# A helical minibinder and an Rrf2 family regulator

We start from a minibinder of 65 residues that lays two helices against its target, an Rrf2 family transcriptional regulator from a Lentisphaerota bacterium. Nothing here is measured; every structure and every effect is computed.

The target sequence: MKISTKGRYGLRVLLDVALHEDDGVVSLRDISRRQAISQKYLWQVVTPLKAAGLLRAVRGTQGGYALARAPADISLHDIVKILEGADSIVDCVGSPDACERSVDCVARGAWLQIEEQLDSALKAVTLKSLVEKQRDFESRCSPTYMI

The starting binder: SIEELEDEAISIFNEIQDYAIEQLAGDPEAQQAALQFITRQMGPAFDFFEELEALENGDDDDDDQ

Structure prediction before any mutation:
Amino acid sequence: MKISTKGRYGLRVLLDVALHEDDGVVSLRDISRRQAISQKYLWQVVTPLKAAGLLRAVRGTQGGYALARAPADISLHDIVKILEGADSIVDCVGSPDACERSVDCVARGAWLQIEEQLDSALKAVTLKSLVEKQRDFESRCSPTYMI
Amino acid sequence: SIEELEDEAISIFNEIQDYAIEQLAGDPEAQQAALQFITRQMGPAFDFFEELEALENGDDDDDDQ
């Protein structure tokens, strides 16, 4: 399974906003500069995040964004579902004609179990935990930015 | 400035998107279609502002030659 460019950038956008929203308005230009993602592509990424209630545009500011939910309430599962879609890994799970053979039913069962484990792991990772890891990383690996 | 014009355009399109999100909250397929349409309308504007910003910040010899 491969996470798309849109999924990777969506996570980076949410992390960037979470890291910087206490310092003032987080503009699309600032995210673009820090993350090295064009504003045009960022615009396409922030749109579904706004529709899903993870980001909001800050009224009264030009091009500013803030989180619409607490970082502790945003899981990696939420982010992936919004940006990659909710499609099942196993096509026959979503098909009404699935599992006509005993071997196919056993294989489907194995893939469903893997999918449940993946979903559980993704739900356990929150944006808050990622913010904390990023801040810890910056404090230990980039001491010149600690001033 | 070019940055002020771009920020204003982003703000206007955010308001249009927020309206579509609110008005189409009961119809997710229509909401998604409207948001995709609105998002595509801003694409050429970003290209235009990017070109203007490059001209303003770039050397006269490099960007337009």

The binder's first helix runs from target Arg29, past Trp43, to Lys50 and Ala51. Its second helix meets target Trp43 too, along with Lys40 and Thr47. Each candidate is one substitution in the parent, meaning the best design so far, and only an improvement is carried forward.

## 1. Asp47Phe

The thing to know about Asp47Phe is that it weakens the predicted interaction. Asp47, on the binder's second helix, forms a salt bridge with target Lys40. Phenylalanine cannot pair with that charge, a likely cause, though this candidate cannot be placed reliably.

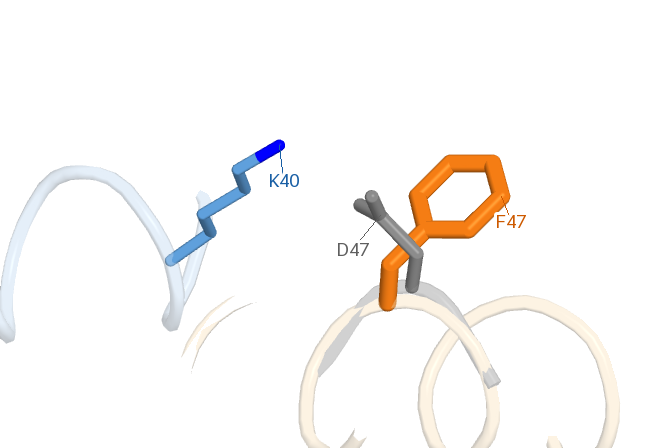
Asp47Phe overlaid on the parent's pose near target Lys40, with the old side chain gray, the new one orange and target residues blue. Dashes in these pictures mark polar contacts in a single prediction; the text follows the consensus of the predictions, so the two can differ.

## 2. Gln17Glu

Judged against the parent, Gln17Glu confers improved predicted binding. On the first helix, glutamine rests against target Trp43 and hydrogen-bonds to Thr47 and Lys50. Glutamate hydrogen-bonds to Trp43 and Thr47 and makes a salt bridge with Lys50, which may help in this setting. Meanwhile binder Leu35 settles against target Thr47, and binder Thr39 loses its hydrogen bond there. This candidate becomes the parent.

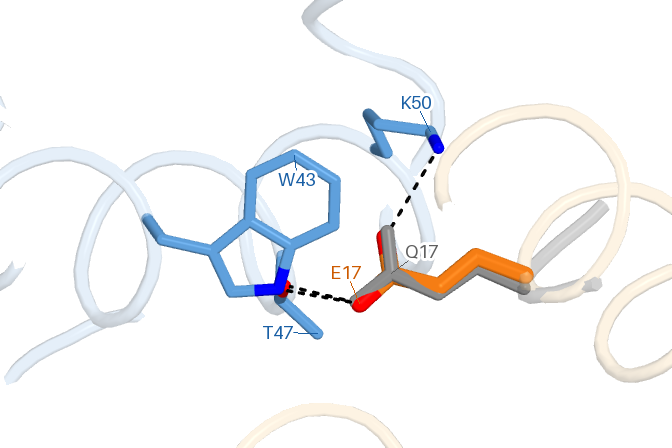
Gln17Glu with target Trp43, Thr47 and Lys50.

## 3. Asn14Gln

For Asn14Gln, predicted binding deteriorates relative to the parent. Asn14, on the first helix, nestles among target Trp43, Ala57 and Tyr65, hydrogen-bonding to Lys50 and Tyr65. Glutamine's placement is uncertain; perhaps its extra carbon spoils a close fit.

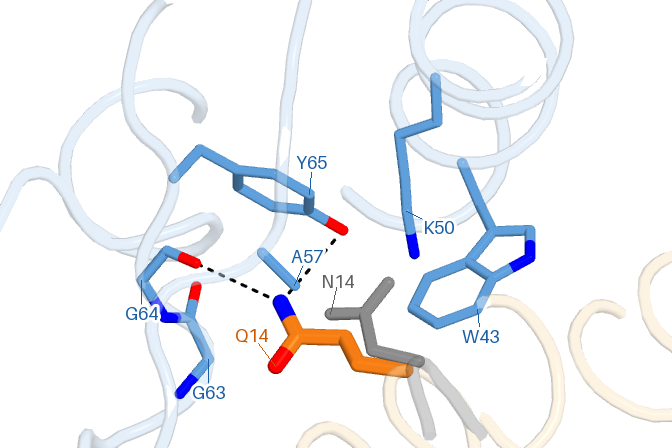
Asn14Gln with target Trp43, Lys50, Ala57 and Tyr65.

## 4. Gly43Asn

With Gly43Asn, modelled binding holds steady. This glycine on the binder's second helix only grazes target Lys40. Asparagine leans against that lysine without evident benefit, so glycine stays.

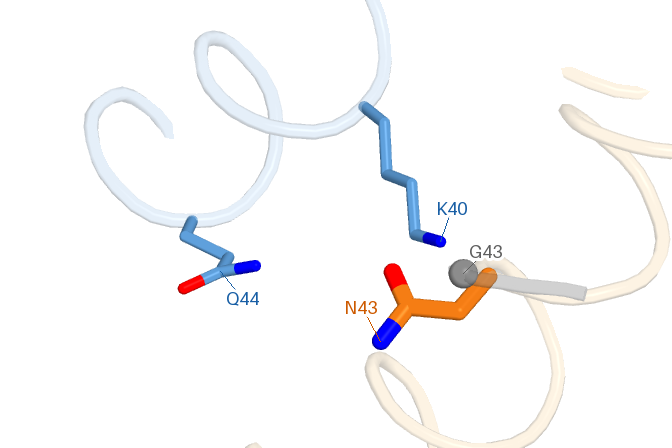
Gly43Asn with target Lys40 and Gln44.

## 5. Glu3Asp

Put Glu3Asp into this binder, and the target is expected to find it much the same partner. Both residues, near the start of the first helix, lie against target Arg29 and share a backbone hydrogen bond with it. Length seems unimportant here.

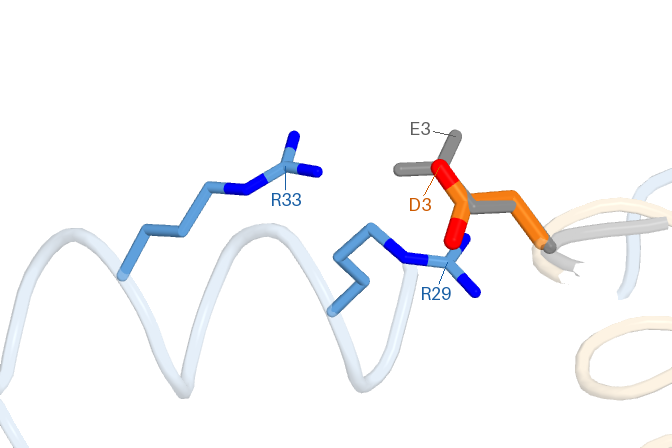
Glu3Asp with target Arg29 and Arg33.

## 6. Glu53Arg

With Glu53Arg, the binder is predicted to hold the target more firmly. Yet a salt bridge from the second helix to target Arg29 gives way to two positive charges close together, which would ordinarily repel. The contacts do not explain this gain. Arg53 is carried forward.

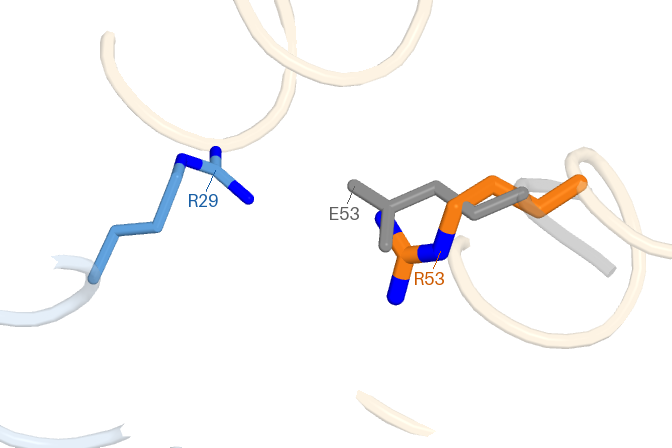
Glu53Arg with target Arg29.

## 7. Asn14Lys

What matters about Asn14Lys is that it greatly weakens the computed interaction. Asparagine's hydrogen bonds to target Lys50 and Tyr65 come from a compact, neutral residue. Lysine is probably too long and may repel Lys50, although no dependable pose emerges to check.

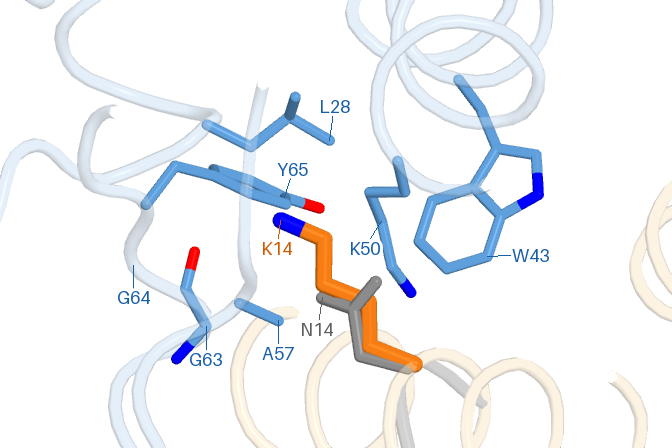
Asn14Lys overlaid on the parent's pose, with target Trp43, Lys50, Ala57 and Tyr65.

## 8. Leu35Asp

Compared with the parent, Leu35Asp confers sharply diminished predicted binding. Leu35, on the second helix, covers target Thr47. With aspartate the binding arrangement is unresolved; plausibly, a charge is costly where a greasy side chain used to sit.

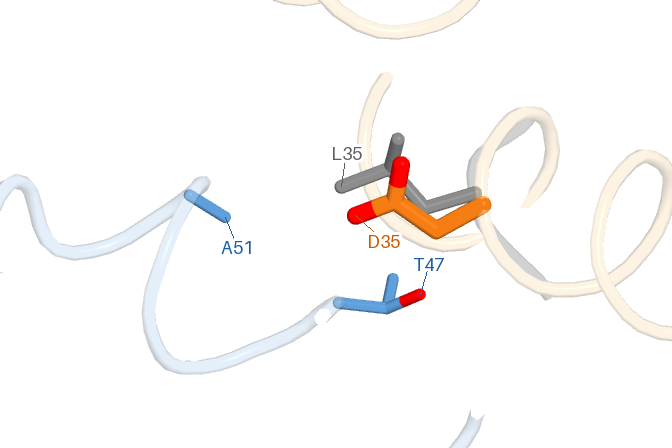
Leu35Asp with target Thr47 and Ala51.

## 9. Glu17Gln

For the reversal Glu17Gln, predicted binding persists essentially unchanged. The salt bridge to target Lys50 becomes a hydrogen bond again, and binder Leu35 leaves target Thr47. New hydrogen bonds, from binder Ser11 to the backbone of target Gly63 and from binder Thr39 to target Trp43, may compensate. So glutamate's advantage appears to depend on the surrounding sequence. The parent keeps Glu17.

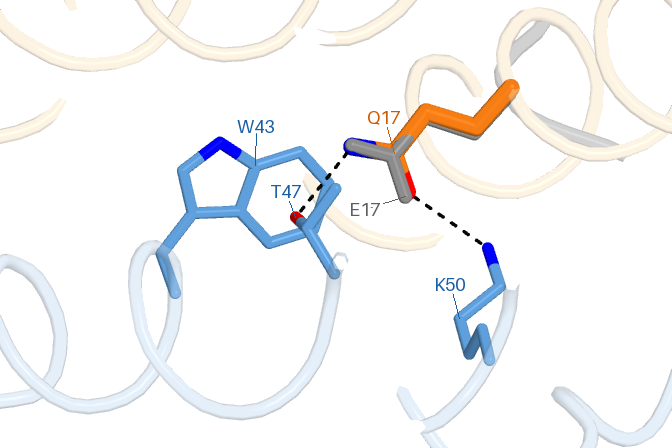
Glu17Gln with target Trp43, Thr47 and Lys50.

## 10. Phe13Gly

With Phe13Gly, computed binding improves. The phenylalanine on the first helix lies against target Trp43, which glycine hardly reaches, and binder Ile10 now touches that tryptophan instead. Glycine usually destabilizes a helix, but removing the ring may let its neighbours fit better. This is our new parent.

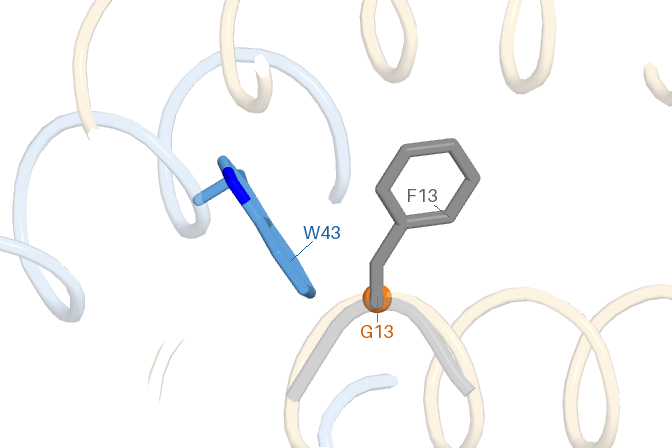
Phe13Gly with target Trp43.

## 11. Asn14Gln

Build Asn14Gln into this newer parent, and the target is predicted to find it a looser partner. Glutamine retains most of asparagine's contacts and reaches target Gly63 and the backbone of Gly64. However, it loses a hydrogen bond to target Lys50, and binder Phe46 comes away from target Leu28. The longer reach may shift the fit elsewhere.

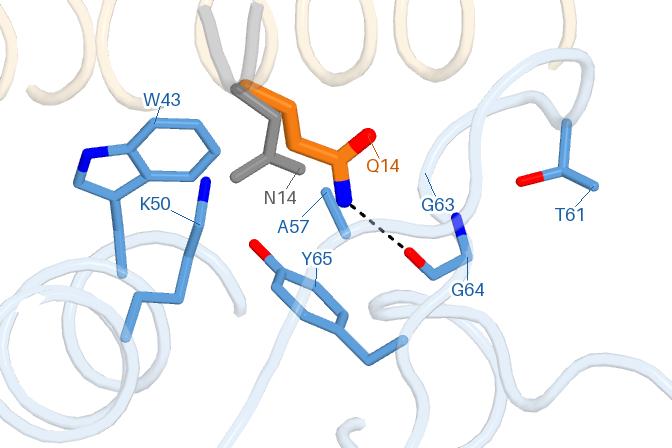
Asn14Gln with target Trp43, Lys50, Gly63, Gly64 and Tyr65.

## 12. Leu35Glu

With Leu35Glu, the modelled binder holds the target far less firmly. Glutamate still lies against target Thr47. Binder Thr39 gains a hydrogen bond to target Trp43, while binder Glu3 loses its backbone bond with target Arg29. Both acids fare badly at position 35, suggesting a penalty for shielding their charge from water.

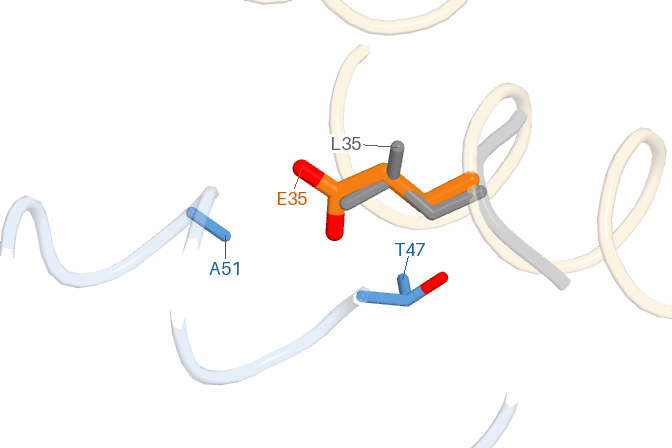
Leu35Glu with target Thr47 and Ala51.

## 13. Gly43Asn

The point about Gly43Asn in this parent is that it leaves the predicted interaction about where it was. Asparagine again meets target Lys40. At target Trp43, binder Thr39 gains a hydrogen bond and binder Ile10 loses contact, changes that may cancel.

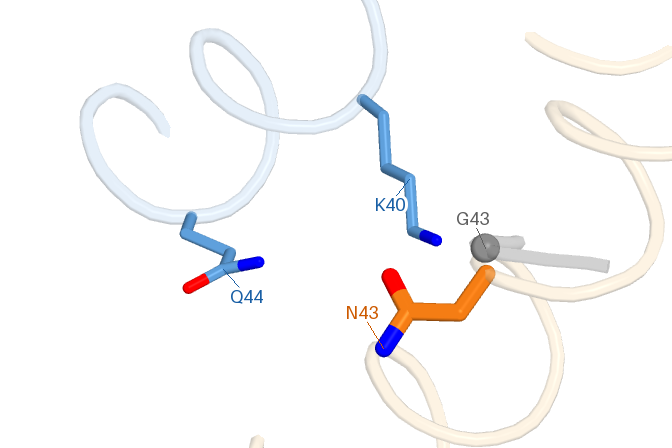
Gly43Asn with target Lys40 and Gln44.

## 14. Glu8Arg

Set against the parent, Glu8Arg confers much poorer predicted binding. Neither residue at this first-helix position touches the target consistently, so contacts offer no explanation. One possibility is that reversing the charge reduces attraction to a site rich in lysine and arginine.

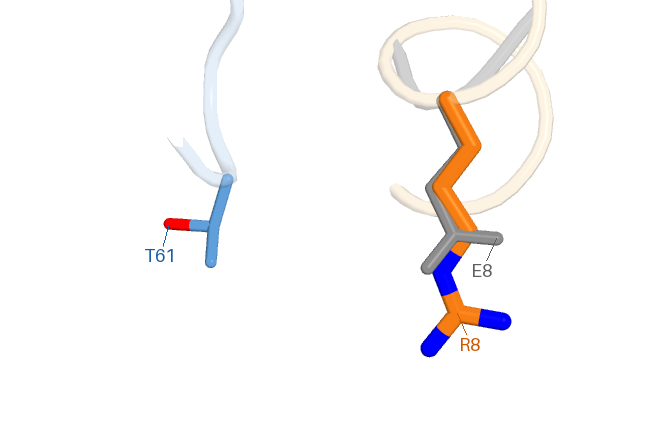
Glu8Arg with target Thr61.

## 15. Asp47Ser

For Asp47Ser, computed binding deteriorates steeply. Aspartate lies along target Lys40 and pairs with its charge, whereas serine scarcely reaches it. A bulky replacement and a small one have now both lost ground, which points to the salt bridge as the thing they lack.

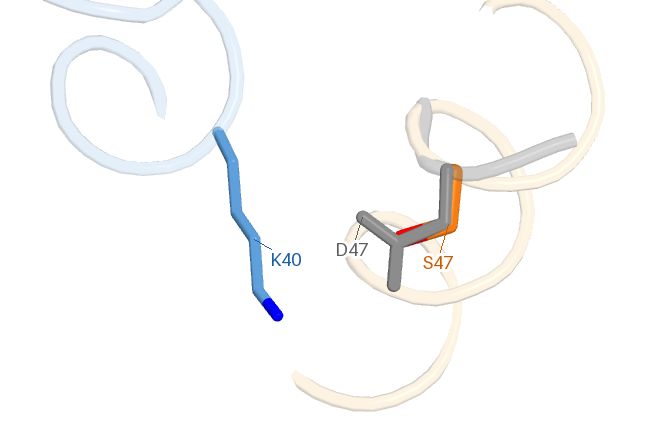
Asp47Ser with target Lys40.

## 16. Ser11Ala

With Ser11Ala, predicted binding stays level. Serine, on the first helix, only brushes target Gly63, and alanine makes no lasting contact. The hydroxyl appears dispensable in this parent.

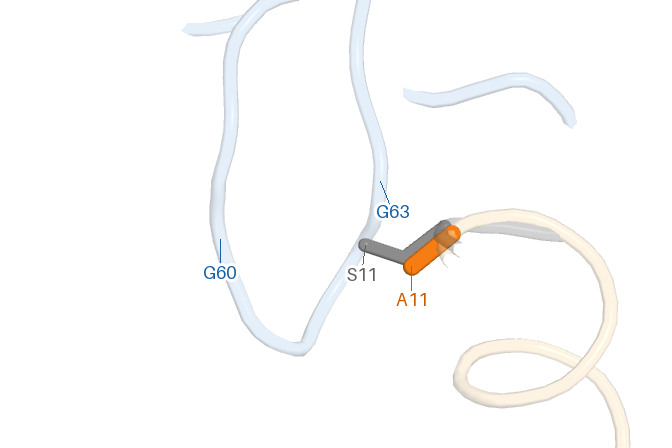
Ser11Ala with target Gly60 and Gly63.

## 17. Glu3Asp

Introduce Glu3Asp into the current parent, and the target is expected to find it an equivalent partner. Aspartate preserves glutamate's contacts with target Arg29 and adds a salt bridge. A charge pair near a helix end may be too exposed to contribute much.

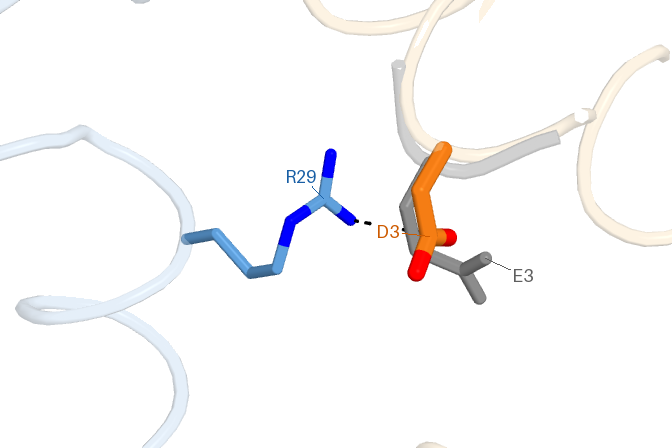
Glu3Asp with target Arg29.

## 18. Ile38Tyr

With Ile38Tyr, the binder's predicted grip is much weaker. Both residues, on the second helix, only skim target Trp43, and binder Thr39 even gains a hydrogen bond to target Thr47. These contacts leave the loss unexplained; the larger ring might disturb packing between the binder's own helices.

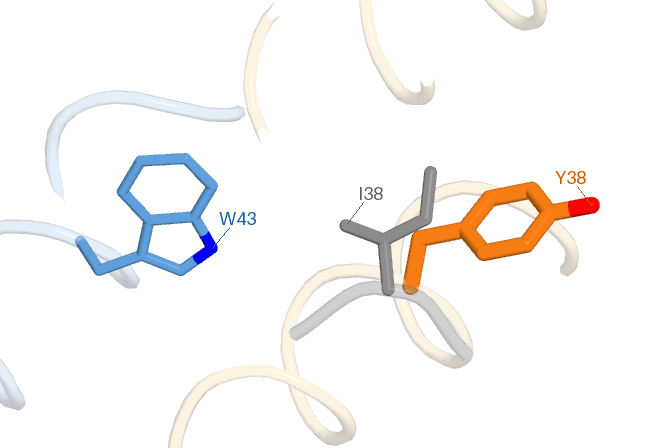
Ile38Tyr with target Trp43.

## 19. Glu17His

The thing to know about Glu17His is that it severely weakens the modelled interaction. Glutamate engages target Trp43, Thr47 and Lys50 together, while the histidine candidate has no trustworthy placement. Since neutral glutamine is tolerated, the ring's shape may matter more than the missing charge.

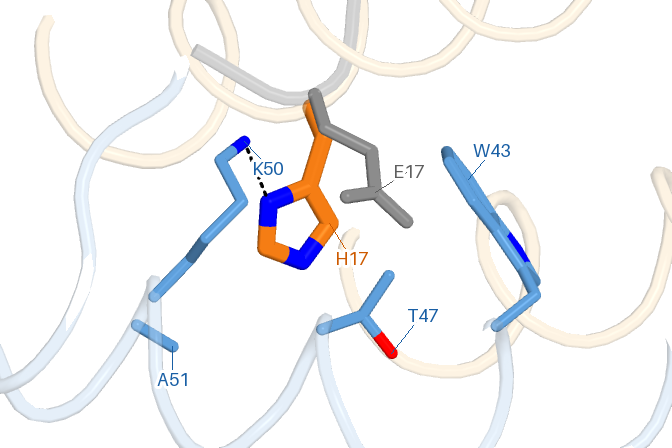
Glu17His with target Trp43, Thr47, Lys50 and Ala51.

## What this target wants

The best design is candidate 10, carrying Phe13Gly/Gln17Glu/Glu53Arg. Its predicted binding is far better than the starting design's, and its interface is modelled with confidence.

Its sequence: SIEELEDEAISIGNEIEDYAIEQLAGDPEAQQAALQFITRQMGPAFDFFEELRALENGDDDDDDQ

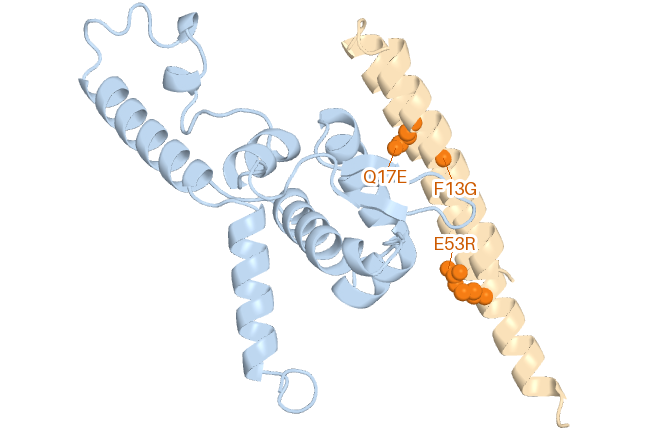
The whole final complex, with the target pale blue, the binder pale orange and the side chains that differ from the start as orange spheres.

The predictions favor a largely nonpolar centre around target Trp43, supplied by binder Ile10, Thr39, Met42 and Phe46, although none of these is varied here. Around it, acids meet the target's positive charges: binder Asp7 pairs with target Arg29, binder Glu17 and Asp18 with target Lys50, and binder Asp47 with target Lys40.

Among the binder positions tested, the predictions favor a compact asparagine at 14, glutamate or, depending on context, glutamine at 17, nonpolar leucine at 35 and negatively charged aspartate at 47. They also prefer glycine to phenylalanine at 13 and, for unclear reasons, arginine to glutamate at 53. Positions 3, 11 and 43 tolerate the modest changes tried.

They argue against longer side chains at 14, histidine at 17, acids at 35, tyrosine at 38, arginine at 8 and loss of the charge at 47. An added contact alone is a poor guide to better predicted binding against this target.